# A nanobody against the cyclin-dependent kinase regulatory subunit

A binder at this site had to meet two kinds of chemistry at once. The target, a vertebrate cyclin-dependent kinase regulatory subunit, presented strands bearing aromatic and aliphatic side chains, bordered by loops rich in acidic residues. Covering the strands called for nonpolar contact, yet any polar group buried along the way would need a partner to replace the water it lost.

Target sequence: MSHKQIYYSDKYDDDKYEYRHVMLPKDIAKRVPKTHLMSETEWRNLGVQQSQGWVHYMIHQPEPHILLFRRPLPNPK

Starting nanobody: QVQLQESGGGLVQAGGSLRLSCTYSGQVSSILELGWFRQAPGKERETVATIYRFSGVTQYADAVKGRFTISRDNAKDTVYLEMNSLKPEDTAVYYCASIRIGSSGDRKYNWGQGTQVTVSS

A model of the two together, with the target as the first chain:
């Protein structure tokens, strides 16, 4: 079934950051730039809807349709 | 957190077969990759096989290529290792692991308890 649904993972954390990944459907994923990590404006223009502070911090090379996000914890350990 | 539980280990004769299973639970939607690892007495833990959870692409250690097959069933939150043509050097504790990615691209592992595989000559 072809879904234009963006999937949002559970969050996980370490001492400094919380993390989440976002899986894009194929038609949206082909619009992901290959040359740079996306700004907030760029990933919101793709349809990703999440609260502020999330940073696209790394390209997941084996599965580039999966966007890796992190943001600082409010109280770092 | 992700919890993993292995099963299917045991004693088997050389040339024989075993199938290991690993069920995982908890924050499973964050898992990007699953794997089987092994540790023989006095040796470091080594990678046996991994599988990307969504694409299904697999990687194998050279020592097991053509003999072992990793697979997953995302609907059952289970990863498998089919082991054929077993050799005494395959004797080890086999661990299942889930893999996520940290800030510097470092792998973050959650480990199962391990299951013993003993291959007699």
């Amino acid at each position: 079934m072809s879904h234009k649904q963006i999937y949002y993972s559970d969050k996980y954390d370490d001492d400094k950051y919380e993390y989440r990944h976002v899986m894009l459907p194929k038609d949206i994923a082909k619009r992901v730039p290959k040359t740079h990590l996306m700004s907030e404006t760029e990933w919101r223009n793709l349809g990703v809807q999440q609260s502020q502070g999330w940073v696209h911090y790394m390209i997941h090379q084996p599965e580039p349709h999966i966007l890796l996000f992190r943001r600082p914890l409010p109280n770092p350990k | 957190q992700v919890q993993l539980q292995e099963s299917g280990g045991g004693l088997v004769q050389a040339g024989g077969s075993l199938r290991l299973s690993c069920t995982y639970s908890g924050q499973v939607s964050s898992i990007l990759e699953l794997g089987w690892f092994r540790q023989a007495p006095g040796k470091e833990r080594e990678t046996v096989a991994t599988i990307y959870r969504f694409s299904g692409v697999t990687q194998y250690a050279d020592a097991v290529k053509g003999r072992f097959t990793i697979s997953r069933d995302n609907a059952k939150d289970t990863v498998y290792l089919e082991m054929n043509s077993l050799k005494p050097e395959d004797t080890a504790v086999y661990y299942c692991a889930s893999i996520r990615i940290g800030s510097s691209g470092d792998r973050k592992y959650n480990w199962g308890q391990g299951t013993q595989v003993t291959v007699s000559s």

Residues were numbered sequentially along each chain, without an antibody numbering scheme. All structures and effects were computed, not measured, with each effect resting on a model's assessment of the predicted interface.

In the starting complex, the binder's CDR1 lay against target D10, Y12, H21, H60 and L68. CDR2 met target M23, P62, E63 and I66, while CDR3 reached target Y17, Y19, Y57 and L68. Each mutant was compared with the parent sequence, meaning the best design up to that point.

## CDR3 and the target's tyrosines

According to the model, S103I probably lowered affinity for the target. Serine at this CDR3 position had rested against target Y17 and Y19, whereas the isoleucine mutant could not be placed with confidence. A bulkier, branched side chain may have fitted poorly beside these rings, although no reliable structure was available to show it.

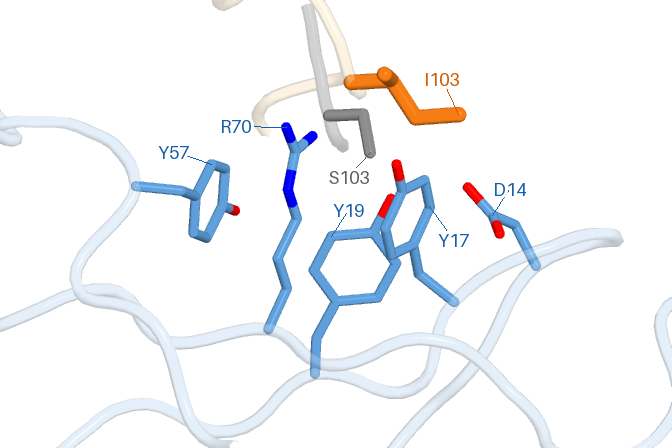
S103I near target Y17, Y19 and R70, with the old side chain gray, the new one orange and target residues blue, as in all close-ups. Throughout, dashed lines are the polar contacts of just the one model drawn; the description keeps to bonds found in a majority of the models.

For the neighboring mutation G102L, the computed verdict was a gain. Glycine had only grazed target Y57, but leucine packed against target Y12 and Y19, plausibly burying aromatic surface that glycine could not cover. Hydrogen bonds also appeared from binder F54 to target E63 and from binder K108 to target D13, while binder Y52 lost its packing on target E63 and binder S103 its packing on target Y19. This mutant became the parent sequence.

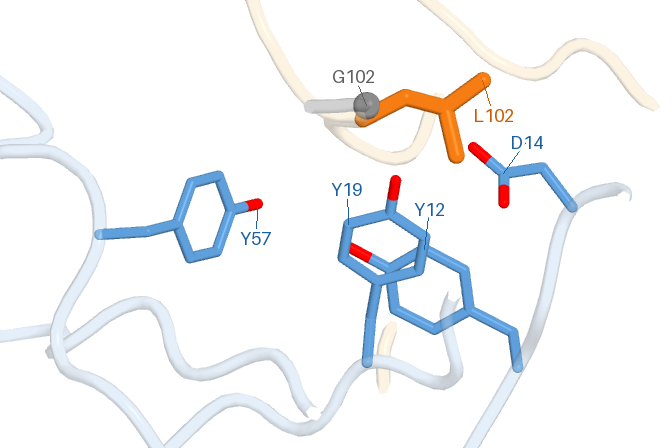
G102L with target Y12, D14, Y19 and Y57.

S103F was predicted to disfavor complex formation. In the new parent sequence, binder S103 made side-chain hydrogen bonds to target Y19 and R70, as well as a backbone bond to Y19. Phenylalanine kept the backbone bond but could only pack against the two residues. Together with the isoleucine result, this suggested that the position suited a small hydroxyl side chain better than a large nonpolar one.

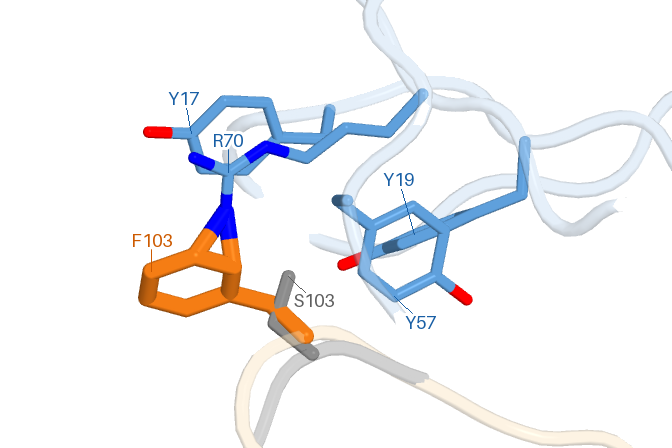
S103F with target Y17, Y19, Y57 and R70.

## CDR2 and the CDR3 periphery

In the model, the CDR2 mutation F54I probably weakened binding. Isoleucine preserved the packing of phenylalanine on target M23 and I66, but the backbone hydrogen bond to target E63 disappeared, as did the bond from binder K108 to target D13. New contacts from binder Q27 and Y52 apparently did not compensate. Branching close to the backbone may have been awkward in this loop.

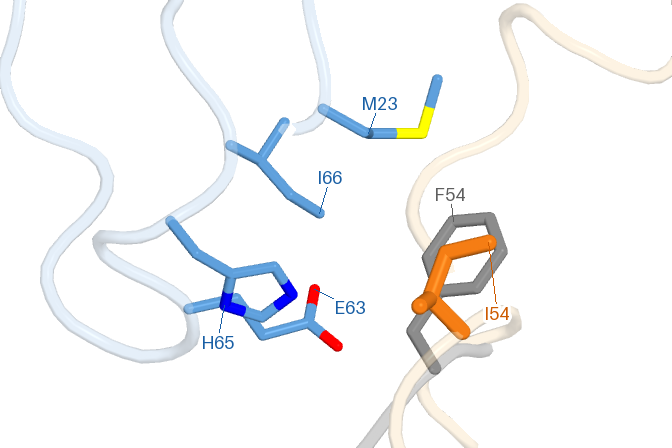
F54I with target M23, E63, H65 and I66.

D106N, in CDR3, registered as a predicted gain. Neither aspartate nor asparagine touched the target consistently, although binder Y52 regained its packing on target E63 and binder I101 gained packing on target H60. Removing a negative charge might have eased repulsion from the target's acidic loops, but direct contacts did not explain the result. The mutation joined G102L in the parent sequence.

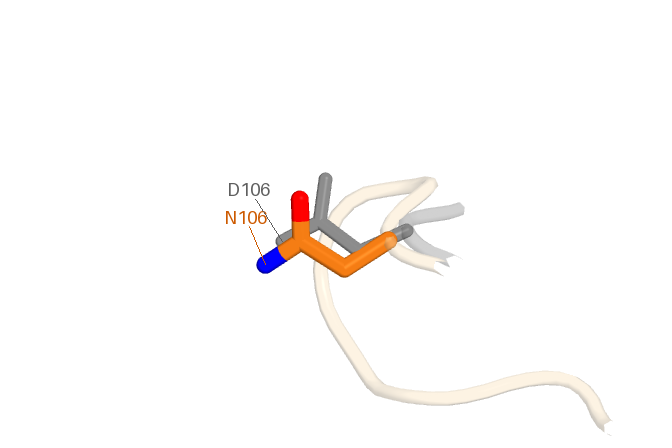
D106N, with no target residue close enough to be drawn.

Back in CDR2, S55P was expected to disfavor complex formation strongly. Binder S55 had packed against target E63 and hydrogen-bonded to it through both backbone and side chain, while the mutant yielded no dependable binding geometry. Proline has neither a hydroxyl nor a backbone NH, so it could not have offered the carboxylate the same donors.

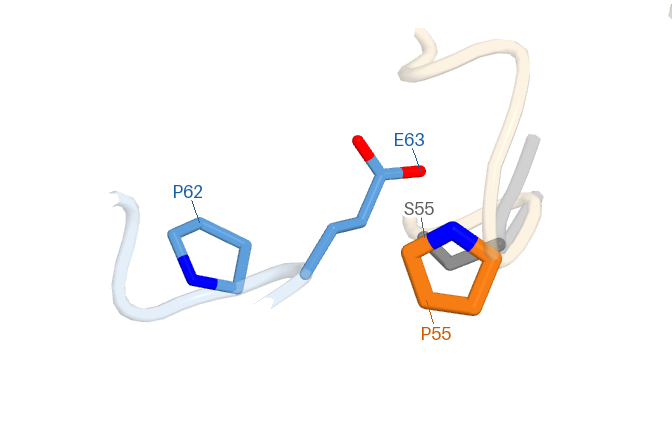
S55P laid onto the earlier design's pose, with target P62 and E63.

By the model's estimate, S55I probably reduced affinity sharply. It too left the placement of the binder uncertain. Isoleucine retains a backbone NH, so the peculiarities of proline could not account for both results. The simplest shared explanation was that a small, hydrogen-bonding partner for target E63 had been replaced by a nonpolar one.

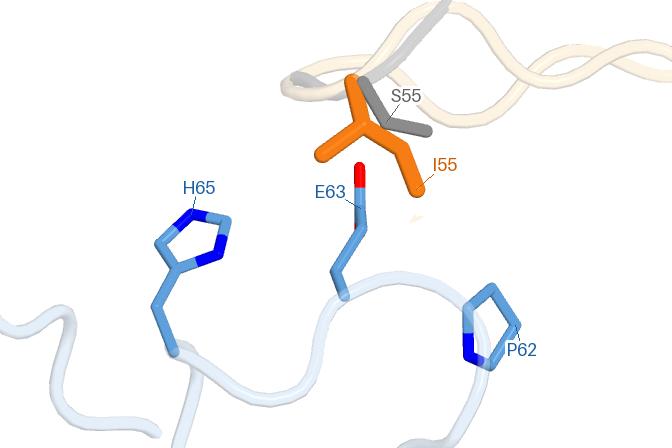
S55I laid onto the earlier design's pose, with target P62, E63 and H65.

The calculated verdict on K108R, in CDR3, was a loss. Arginine kept both the positive charge and the hydrogen bond to the backbone of target D13. Elsewhere, binder S29 gained contacts with target S9 and H21, and binder L32 replaced I101 against target H60. These shifts offered no clear reason for the decline.

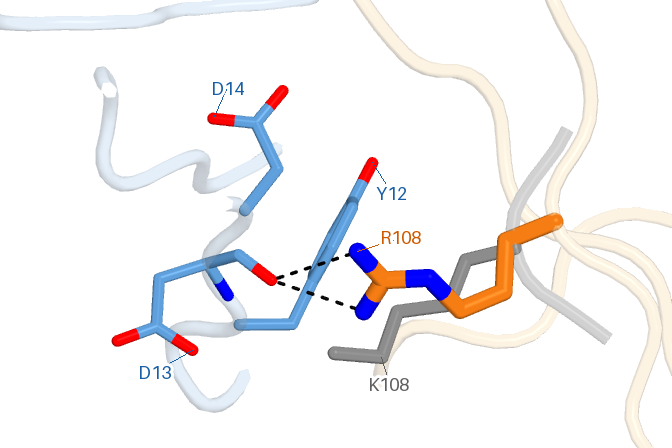
K108R with target Y12, D13 and D14.

## Ring side chains in CDR2 and CDR3

F54P likely carried a heavy penalty for complex formation in the model. In this parent sequence, binder F54 packed on target M1 and M23 and made a backbone hydrogen bond to target E63. No trustworthy complex emerged with proline, whose short ring would have covered less nonpolar surface and could have distorted CDR2.

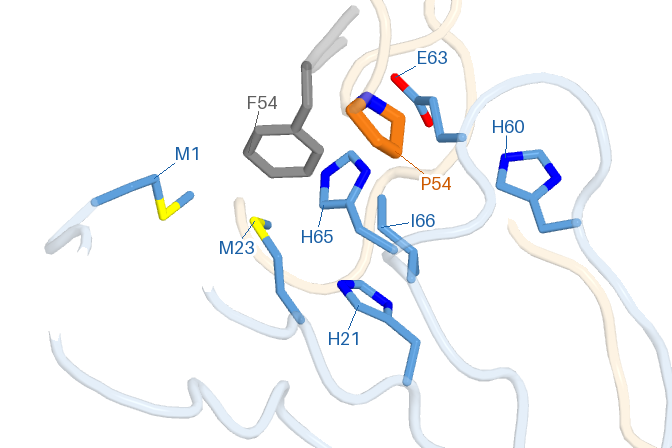
F54P laid onto the earlier design's pose, with target residues including M1, M23, E63 and I66.

The model indicated that L102H probably lowered affinity substantially. Leucine had packed on target Y12, D14 and Y19. Histidine kept the two tyrosines but lost D14, while binder S29 gained contacts with target S9 and H21. Merely reaching the tyrosines therefore seemed insufficient, and a flat, polar imidazole may have been costlier to bury there than leucine.

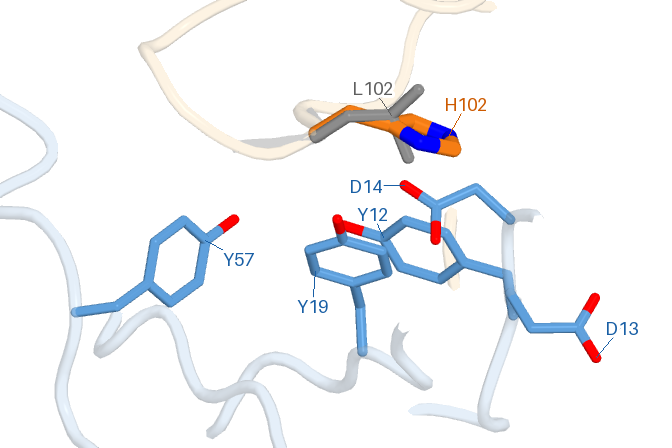
L102H with target Y12, D13, D14, Y19 and Y57.

Y52K was assessed as a large predicted loss. The CDR2 tyrosine had lain against target H60, P62 and E63, and with lysine the binder could no longer be positioned reliably. Although lysine might in principle have paired with that glutamate, its flexible chain was probably a poor substitute for a broad ring against proline and histidine.

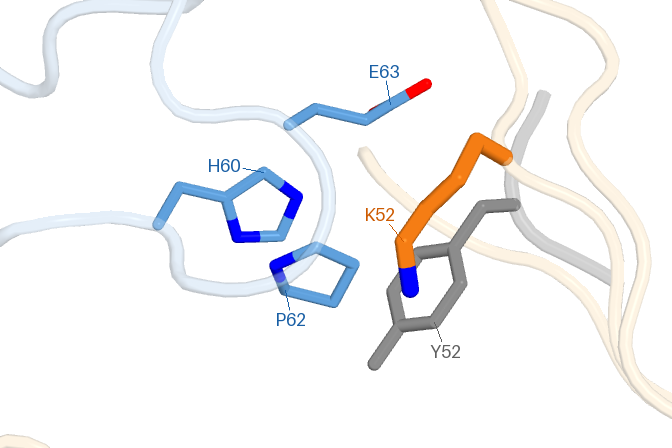
Y52K with target H60, P62 and E63.

I101P, in CDR3, was predicted to favor complex formation. Proline kept the packing on target L68 and the backbone hydrogen bond to target Y12, which it could accept through its carbonyl. It gave up target H60, which binder L32 took over, while binder Q27 gained packing on target D10 and binder S30 a backbone bond to target H21. Proline may have stiffened CDR3 in a shape suited to the site. The mutation was carried forward with G102L and D106N.

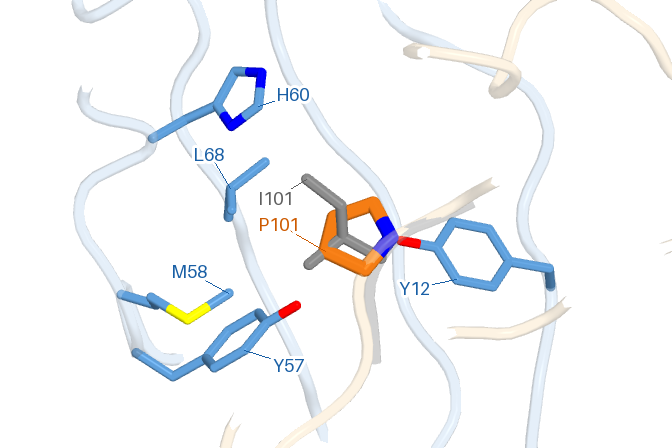
I101P with target Y12, Y57, M58, H60 and L68.

## CDR1 and the CDR2 contact patch

Per the model, S30K probably caused a steep fall in affinity. The CDR1 serine had packed on target Y12 and made a backbone hydrogen bond to target H21. Lysine kept Y12 and reached target D10, but the H21 bond passed to binder S29. Despite some new packing by CDR3, the hydrogen bonds from binder P101 to target Y12 and binder K108 to target D13 were lost, as was binder L32's contact with target H60. The longer side chain appeared to unsettle its surroundings more than its charge could repay.

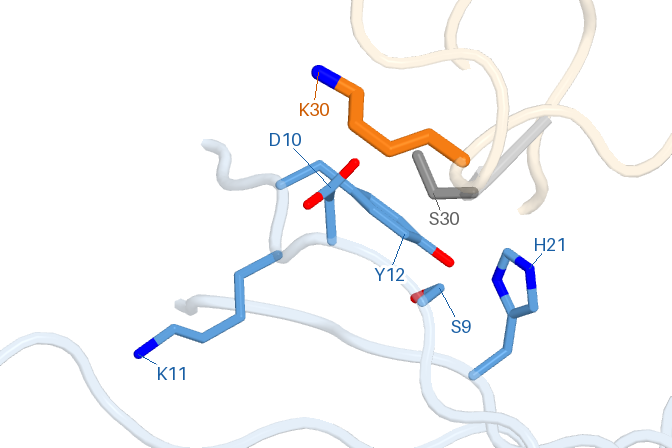
S30K with target S9, D10, K11, Y12 and H21.

For F54L, the computed verdict was neutral, and the parent sequence was retained. Leucine packed on target M23 but lacked phenylalanine's contact with target I66 and its backbone bond to target E63, while binder Q27 and S30 gained contacts near target D10 and K11. Loss of the E63 bond alone was thus unlikely to explain the earlier isoleucine result. Side-chain shape may have mattered more, though the two mutants had different parent sequences.

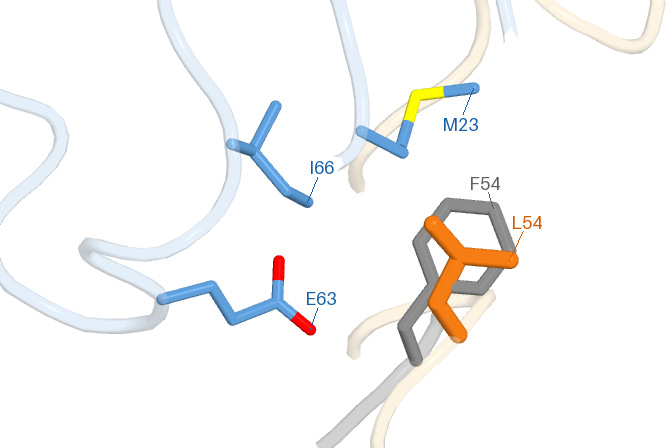
F54L with target M23, E63 and I66.

Y52F likely left predicted complex formation about the same, and it was not adopted. Phenylalanine maintained the tyrosine's packing on target P62 and also touched target H60. The hydroxyl therefore seemed dispensable as long as the ring remained.

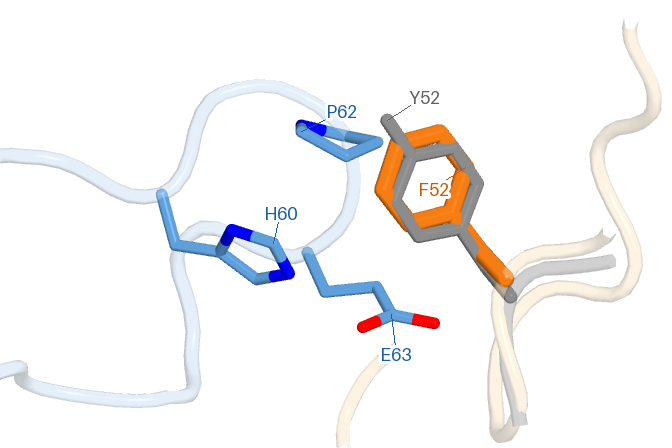
Y52F with target H60, P62 and E63.

In the model, Y52T probably weakened binding markedly. Threonine touched target P62 and E63, but the binder shifted on the target. Binder L32 and E33 gained packing on target L68 and H60, respectively, whereas binder Q27 lost target D10, and binder S29 lost target Y7 and its bond to the D10 backbone. Read alongside lysine and phenylalanine, this suggested that an aromatic ring here helped to seat the whole nanobody.

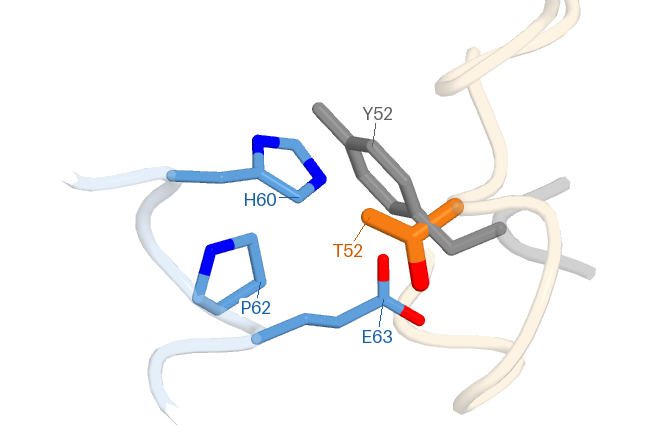
Y52T with target H60, P62 and E63.

## The interface as a whole

The best design combined I101P, G102L and D106N, all in CDR3. It was predicted to bind far better than the starting nanobody, and its interface was modelled with confidence.

Final nanobody: QVQLQESGGGLVQAGGSLRLSCTYSGQVSSILELGWFRQAPGKERETVATIYRFSGVTQYADAVKGRFTISRDNAKDTVYLEMNSLKPEDTAVYYCASIRPLSSGNRKYNWGQGTQVTVSS

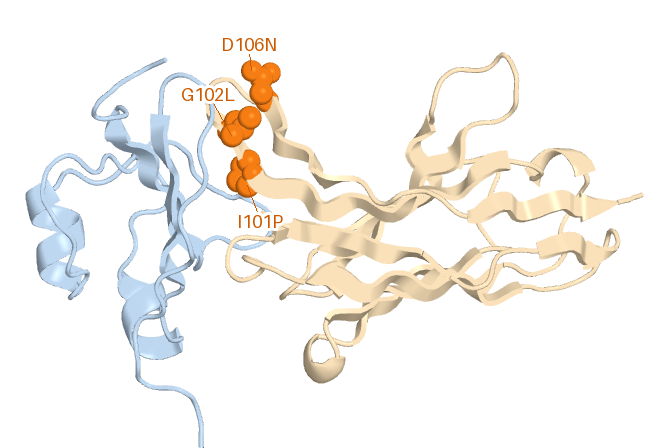
The final complex, with the target pale blue, the binder pale orange and the side chains that differ from the start as orange spheres.

In CDR3, the predictions favored leucine at binder position 102 against target Y12 and Y19, flanked by proline at 101 on target L68 and serine at 103 bonding to target Y19 and R70. They also preferred asparagine to aspartate at binder position 106 and lysine to arginine at 108, for reasons the contacts left open.

In CDR2, they favored an aromatic ring at binder position 52 against target P62, phenylalanine or leucine at 54 on target M23, and serine at 55 as a partner for target E63. In CDR1, serine was preferred to lysine at binder position 30, beside target Y12 and H21. Binder Q27, S29, L32 and R100 also made contacts but were never varied.

The predictions argued against nonpolar replacements for binder S55 and S103, removal of the ring at 52, proline or isoleucine at 54, and histidine at 102. Lysine fared poorly at both 30 and 52, so nearby acidic target residues were not reason enough to introduce a positive charge.